# Engineering an antibody Fv against the MSP domain of human motile sperm domain-containing protein 2

Target sequence: LLHISPAEELYFGSTESGEKKTLIVLTNVTKNIVAFKVRTTAPEKYRVKPSNSSCDPGASVDIVVSPHGGLTVSAQDRFLIMAAEMEQSSGTGPAELTQFWKEVPRNKVMEHRLRCHTV

Starting Fv, numbered sequentially along each chain: VH: QVQLQQSGPRLVRPSQTLSLTCAISGDSVDDTDLLWSWIRQSPSRGLEWLGRTFYLSRWQNDYAVSVKSRITVNPDTSRNQFTLQLNSVTPEDTALYYCARTNQDDDVDSRSAFAYWGQGTLVTVSS VL: QSALTQPASVSGSPGQSITISCTGTSSDDLRGGYVNWYQQHPDKAPKVLLYENDKRPSGVSSRFSGSKSGNTASLTISGLQAEDQADYHCSSVTKSGKSVFGGGTKLTVL

Computed backbone of the complex, before any changes:
Amino acid sequence: LLHISPAEELYFGSTESGEKKTLIVLTNVTKNIVAFKVRTTAPEKYRVKPSNSSCDPGASVDIVVSPHGGLTVSAQDRFLIMAAEMEQSSGTGPAELTQFWKEVPRNKVMEHRLRCHTV
Amino acid sequence: QVQLQQSGPRLVRPSQTLSLTCAISGDSVDDTDLLWSWIRQSPSRGLEWLGRTFYLSRWQNDYAVSVKSRITVNPDTSRNQFTLQLNSVTPEDTALYYCARTNQDDDVDSRSAFAYWGQGTLVTVSS
Amino acid sequence: QSALTQPASVSGSPGQSITISCTGTSSDDLRGGYVNWYQQHPDKAPKVLLYENDKRPSGVSSRFSGSKSGNTASLTISGLQAEDQADYHCSSVTKSGKSVFGGGTKLTVL
Repeated sequence: LLHISPAEELYFGSTESGEKKTLIVLTNVTKNIVAFKVRTTAPEKYRVKPSNSSCDPGASVDIVVSPHGGLTVSAQDRFLIMAAEMEQSSGTGPAELTQFWKEVPRNKVMEHRLRCHTV
Repeated sequence: QVQLQQSGPRLVRPSQTLSLTCAISGDSVDDTDLLWSWIRQSPSRGLEWLGRTFYLSRWQNDYAVSVKSRITVNPDTSRNQFTLQLNSVTPEDTALYYCARTNQDDDVDSRSAFAYWGQGTLVTVSS
Repeated sequence: QSALTQPASVSGSPGQSITISCTGTSSDDLRGGYVNWYQQHPDKAPKVLLYENDKRPSGVSSRFSGSKSGNTASLTISGLQAEDQADYHCSSVTKSGKSVFGGGTKLTVL
């Protein structure tokens, strides 16, 4: 459904302000809108933007992941990308996405795990 | 509407296991957005987070250091509920016990806060 | 005792503003984590007043505001009303991502 970069591990780099961030790029390789969401084993440690959205056919979406200041990336932290194709007539607003995730069969959901690299 | 309904015994003897159940309506216990916690409250300790369970590829658990050796929090998808088991209780475990839910989605009101709570169960540990 | 320090009690008269502090300890520093605030009336479960330091959930009055500076978070209640008499709790997370609460503050409206 989606090409995901990076494929296996997140590398957190510092910005000019000293904040640590990394980028996940999702590319929709299907002819349908793909709904996606990102979840983590440590939700209080990380800000993920956007974490619940959609990607139009042939488009890419950038997801910024950053730990809160003062909290440290652990090699035990995991991120999960969940994705599923939507019907062509579907709206993609927050309410529509919420309803979609409640109704989508689990066997239609692609899951992709990402690990966290630490030095 | 989301509701958390607690059940379980109110009196437990020292050294026994405290067991409580939190039944969920309006949500699914295996919803990957949601995390399911137990929190207790006593006059001497205030609010104290004990632990949680949540589904992310597989069932995950996190436990407070103070109870980690004695606590288990388990989901039950068939009944849409989750349970607390606290082994080897002492009178210091006497408290008002709550179950509570958090949500990790970035578009929700009260993100990552405990926005939904059960009604509370006062558990007394005494002989 | 508690991972986060709050005053045990505060008081104010109707119409005044009051501030309740929440200070991290050396082991549980607030600088990195978000702080949430809860209001608890007698015999009721806590209710979210503020999340992510200063955000108000739908339905929470703009009389409640929050801030965080250094290792201290603050809840401010302006235009104090009788129904504001309650216990107030702050919470944050440890470095390992586990939730912790302050000891609670009893607010008396005079």

All structures and binding changes described here are computed predictions, unconfirmed by measurement.

## The CDR-H3 loop and its light-chain neighbors

Round 1 makes heavy-chain Asp106→Glu and Arg111→Gly in CDR-H3, which calculations indicate are together neutral toward complex formation. Glu106 keeps the aspartate's hydrogen bond to the backbone of target Ser51, loses the one to its side chain, and adds contact with target Pro50. Position 111 has no lasting contact in either form. The starting design remains the baseline.

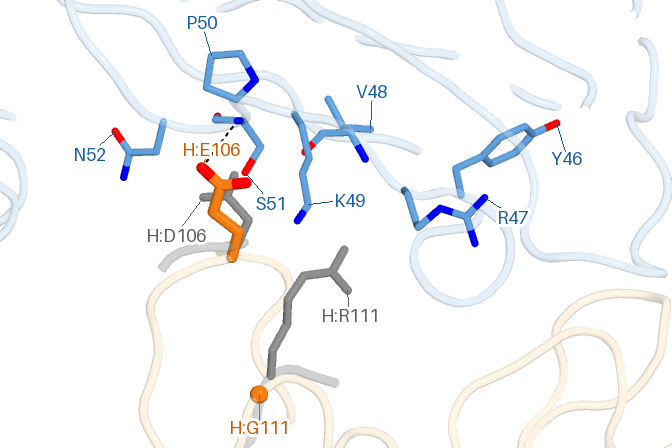
Heavy-chain Asp106→Glu and Arg111→Gly near target Tyr46 through Asn52, with old side chains gray, new ones orange and target residues blue. Only one of the repeated predictions is pictured each time, with dashes for its possible hydrogen bonds; the text counts only contacts that most of the models share.

In round 2, heavy-chain Gln104→Asn with light-chain Val93→Tyr is predicted to boost binding. Either amide at 104 rests against target Arg39 and Pro43 and hydrogen-bonds to the Thr40 backbone, while either residue at 93, in CDR-L3, meets target Glu44. These unchanged contacts do not explain the gain or apportion it. Both mutations enter the baseline.

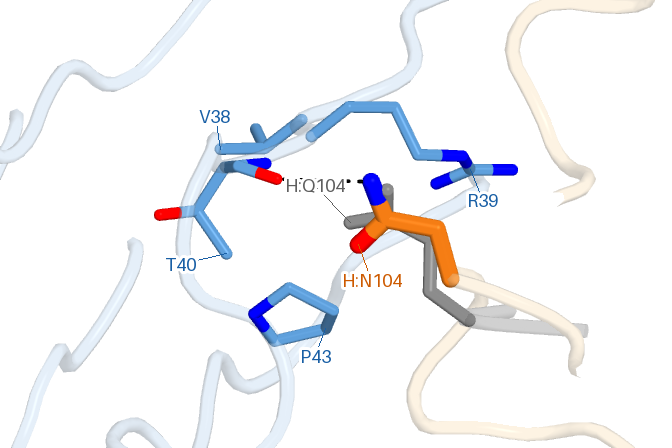
Heavy-chain Gln104→Asn beside target Arg39, Thr40 and Pro43.

Once heavy-chain Asp105→Glu and light-chain Gly32→Tyr are made in round 3, the modelled interaction is undermined. Glu105 keeps a hydrogen bond to target Asn52 but loses the Arg39 salt bridge and Ser51 hydrogen bond, perhaps because its extra methylene misplaces the carboxylate. In CDR-L1, Tyr32 lies along target Gly69 through Leu71, a loop the glycine only grazes. Either mutation could be responsible, and neither is kept.

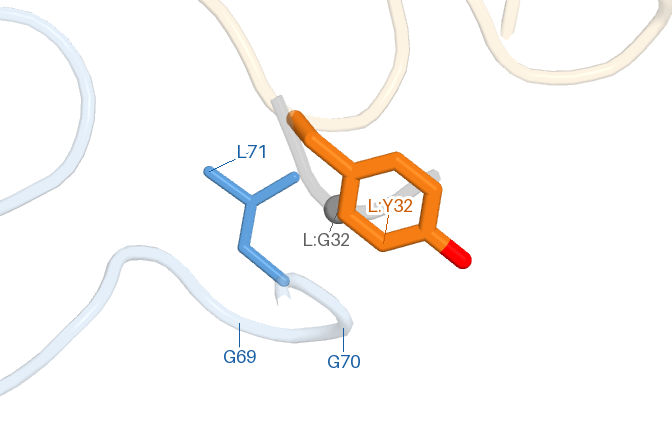
Light-chain Gly32→Tyr beside target Gly69, Gly70 and Leu71.

In round 4, the predicted effect of light-chain Gly33→Tyr and Tyr34→Leu, judged against the baseline, is neutral. Where glycine makes little contact, Tyr33 hydrogen-bonds to the backbone of target Gly70 and covers Gly70 and Leu71. Leu34 retains the tyrosine's contact with target His68. The added contacts bring no net advantage, and the baseline stands.

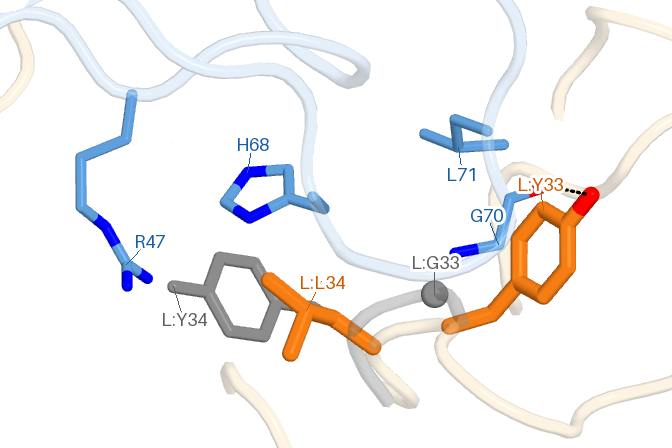
Light-chain Gly33→Tyr and Tyr34→Leu near target His68, Gly70 and Leu71.

After heavy-chain Asp107→Tyr in round 5, predicted binding improves. This CDR-H3 position gives up a salt bridge with target Lys49 and a hydrogen bond to Ser51. Instead, the tyrosine hydrogen-bonds to the Asn52 backbone and nestles against Asn52 and the helical Pro94, while heavy-chain Asp106 gains a salt bridge with target Arg39. Aromatic rings pair well with proline, which may underlie the gain. Tyr107 joins the baseline.

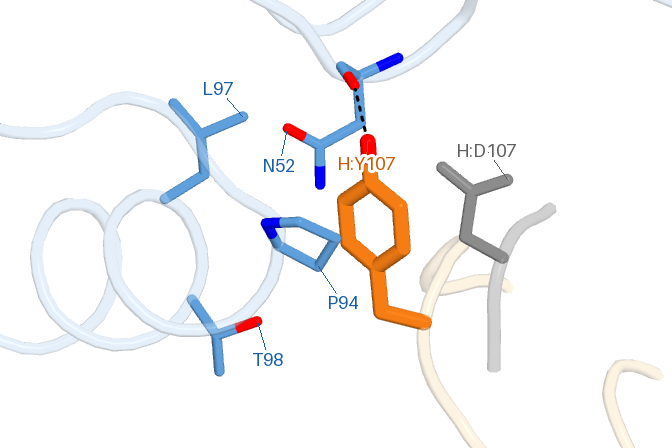
Heavy-chain Asp107→Tyr near target Asn52 and Pro94, with the old binder overlaid on the new pose.

Round 6 tests light-chain Gly32→Tyr alone, and per the model it probably impairs recognition slightly. In the current baseline, the glycine backbone hydrogen-bonds to target His68 and Gly69. Tyrosine trades those bonds for packing along Gly69 through Leu71, suggesting that close backbone approach suits this loop better than bulk. Gly32 stays.

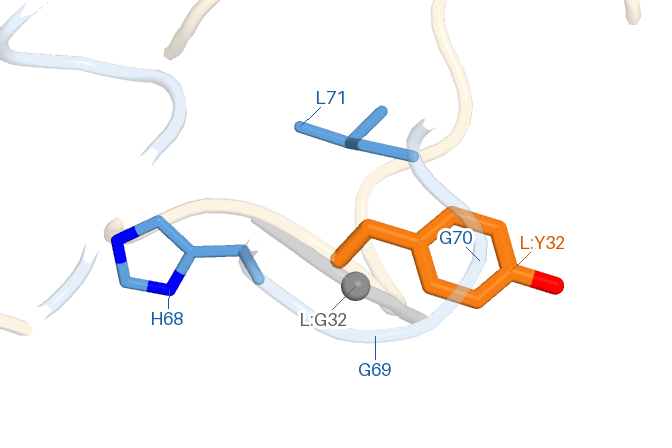
Light-chain Gly32→Tyr beside target His68 through Leu71.

Round 7 combines heavy-chain Asp105→Glu and Tyr107→Glu, which calculations indicate strongly disfavor complex formation. Glu105 loses the aspartate's bonds to target Arg39 and Asn52. Glu107 abandons Asn52 and Pro94 and only brushes target Arg47 and Lys49, and heavy-chain Asp106 switches its salt bridge from Arg39 to Arg47. Negative charge alone seems unable to replace a close fit on this basic surface. Both mutations are dropped.

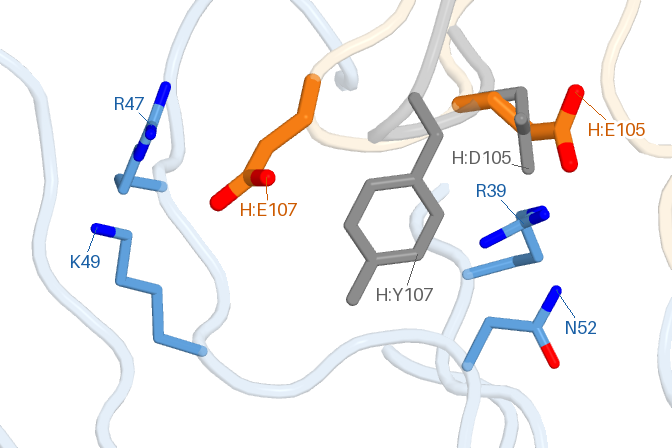
Heavy-chain Asp105→Glu and Tyr107→Glu near target Arg39, Arg47, Lys49 and Asn52, with the old binder overlaid on the new pose.

## The CDR-L3 loop

In round 8, light-chain Gly97→Asp is predicted to leave binding essentially unaltered. Glycine skims target Glu44, Lys45 and Leu71, and aspartate finds no steady partner, so the position appears peripheral. The baseline is unchanged.

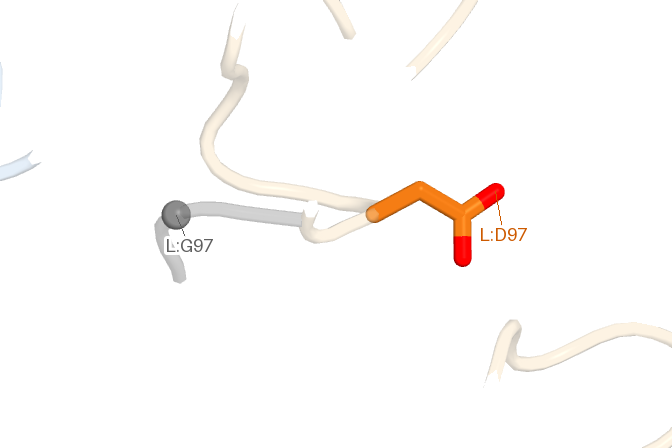
Light-chain Gly97→Asp, with the old binder overlaid on the new pose and no target residue near enough to draw.

Once light-chain Tyr93→Pro is made in round 9, the modelled interaction is preserved. Proline sits against target Glu44 as tyrosine does, implying that this contact needs no aromatic ring. The baseline keeps Tyr93.

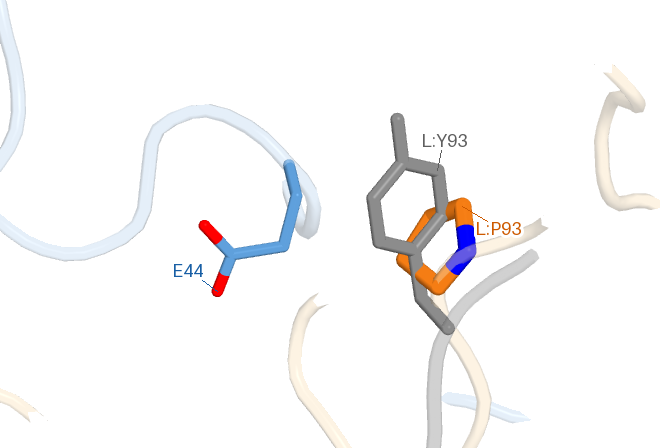
Light-chain Tyr93→Pro beside target Glu44.

## CDR-H2 and CDR-H3 around target Arg39 to Pro43

In round 10, the predicted effect of heavy-chain Leu56→Glu with light-chain Gly33→Ser is a large reduction in binding. Leu56, in CDR-H2, fits against target Arg39, Thr40, Thr41 and Leu80, whereas Gly33 hardly reaches the target. The variant cannot be placed reliably, so its contacts are unknown. Burying a carboxylate at the leucine's site is a plausible cause, though not an isolated one. Neither mutation is kept.

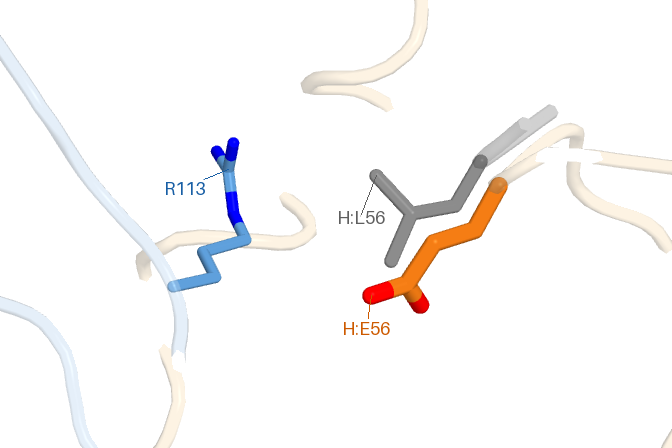
Heavy-chain Leu56→Glu and target Arg113, with the old binder overlaid on the new pose.

After heavy-chain Gln60→Asn and Asn104→Asp in round 11, predicted binding remains comparable. The shorter Asn60, in CDR-H2, nearly loses contact with target Thr41, while Asp104 keeps the asparagine's contact with Pro43. Heavy-chain Asp106 loses its salt bridge to target Arg39 at no evident net cost. The baseline stands.

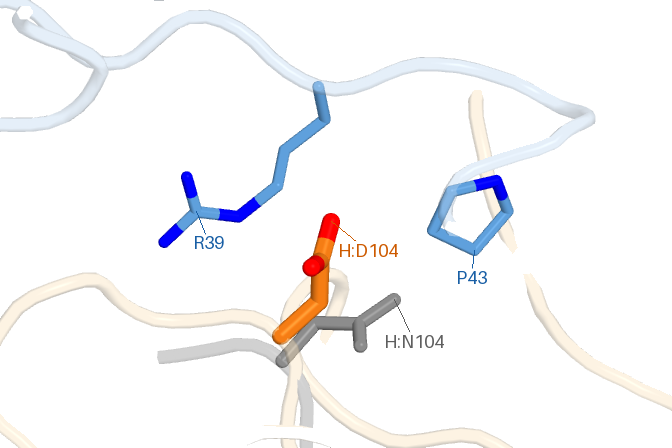
Heavy-chain Asn104→Asp beside target Arg39 and Pro43.

Round 12 pairs heavy-chain Asn104→Asp with light-chain Tyr93→Leu, and per the model this probably impairs recognition severely. Leu93 still meets target Glu44. Asp104 trades contact with target Pro43 for a salt bridge to Arg39, while heavy-chain Asp105 and Asp106 lose theirs and light-chain Gly32 loses its bond to target Gly69. Since round 11 tolerates Asp104, the cost may come from Leu93 or from rearrangement by the pair. Both are discarded.

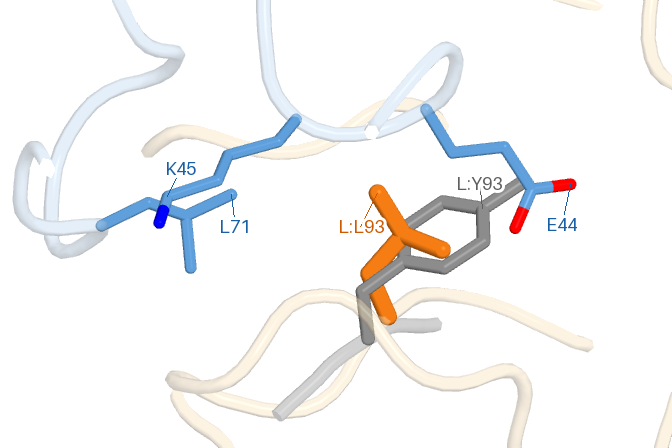
Light-chain Tyr93→Leu near target Glu44, Lys45 and Leu71.

In round 13, heavy-chain Phe54→Ser with Gln60→Asn is predicted to reduce binding slightly. Both original CDR-H2 side chains press against target Thr41, but Ser54 has no stable contact and Asn60 only a marginal one. The smaller residues probably leave the threonine less well covered. The baseline is retained.

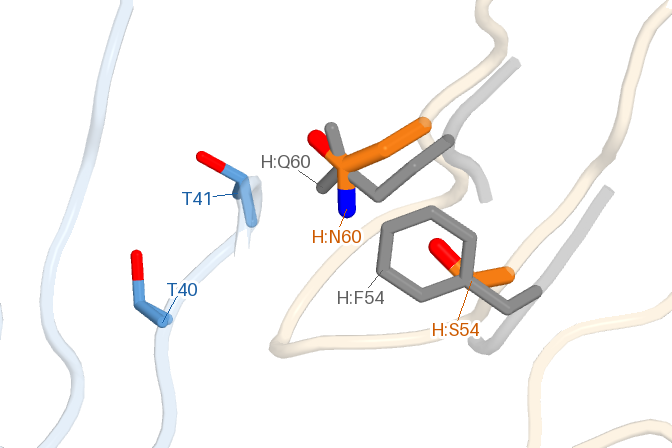
Heavy-chain Phe54→Ser and Gln60→Asn beside target Thr40 and Thr41.

Once heavy-chain Leu56→Glu and light-chain Thr94→His are made in round 14, the modelled interaction is severely undermined. Again no reliable placement emerges. Thr94, in CDR-L3, only grazes target Leu71, so suspicion falls on the change shared with round 10, which puts a charge where leucine fits against target Arg39 through Thr41 and Leu80. Neither mutation is kept.

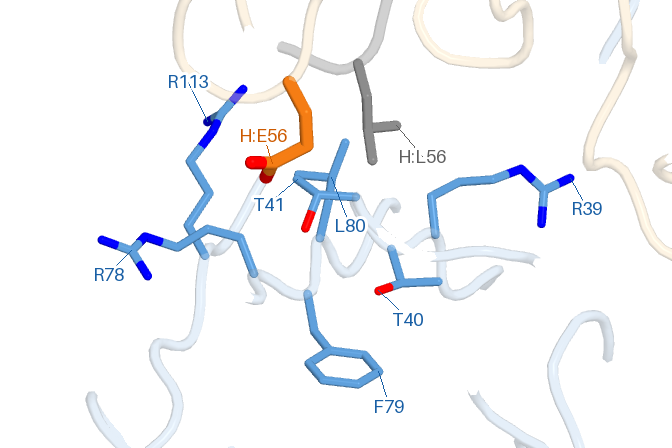
Heavy-chain Leu56→Glu near target Arg39, Thr40, Thr41 and Leu80.

In round 15, the predicted effect of heavy-chain Asn104→Gln and Asp106→Glu is an improvement over the baseline. Asn104 touches only target Pro43 here, whereas the restored glutamine also reaches Arg39 and hydrogen-bonds to the Thr40 backbone. Glu106 gives up the Arg39 salt bridge but adds hydrogen bonds to the backbones of target Ser51 and Asn52. Glu106 is also part of the neutral pair in round 1, so any contribution may depend on its neighbors. Both mutations are adopted.

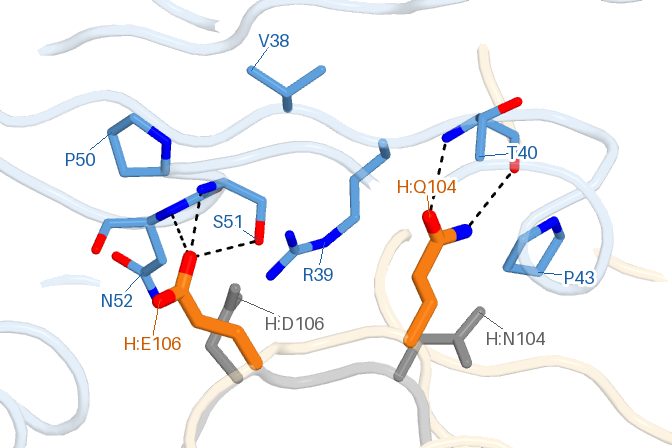
Heavy-chain Asn104→Gln and Asp106→Glu near target Arg39, Thr40, Pro43, Ser51 and Asn52.

## The whole interface

The best design overall: VH: QVQLQQSGPRLVRPSQTLSLTCAISGDSVDDTDLLWSWIRQSPSRGLEWLGRTFYLSRWQNDYAVSVKSRITVNPDTSRNQFTLQLNSVTPEDTALYYCARTNQDEYVDSRSAFAYWGQGTLVTVSS VL: QSALTQPASVSGSPGQSITISCTGTSSDDLRGGYVNWYQQHPDKAPKVLLYENDKRPSGVSSRFSGSKSGNTASLTISGLQAEDQADYHCSSYTKSGKSVFGGGTKLTVL

It differs from the start by heavy-chain Asp106→Glu and Asp107→Tyr and light-chain Val93→Tyr. Its predicted binding is far better, and its interface is modelled with confidence.

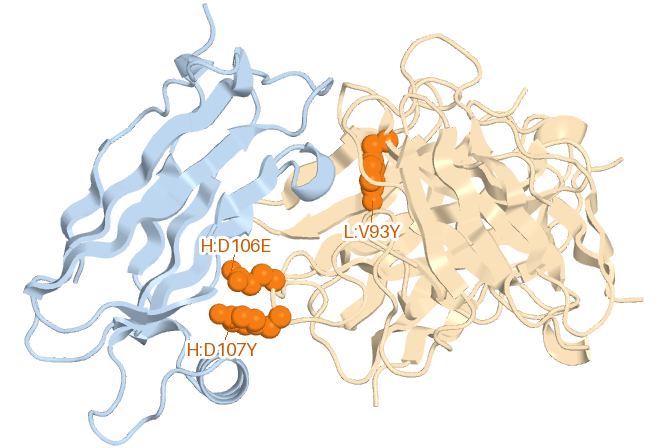
The final complex, with the target pale blue, the binder pale orange and side chains that differ from the start as orange spheres.

The predictions favor a heavy chain with nonpolar Leu56 against target Arg39 through Thr41 and Leu80 and, more mildly, bulky Phe54 with Gln60 over Thr41. In CDR-H3 they favor Gln104 and Glu106 together reaching the target backbone, the short Asp105 paired with target Arg39, and aromatic Tyr107 against target Asn52 and Pro94. Heavy-chain Asp30, Asp33 and Arg52 supply further salt bridges whose importance is untested.

On the light chain, the predictions slightly prefer glycine to tyrosine at 32 and accept tyrosine or proline at 93. Although the evidence comes from paired mutations, they argue against glutamate at heavy-chain 56, 105 or 107, and against changes that break the salt bridge between heavy-chain Asp105 and target Arg39.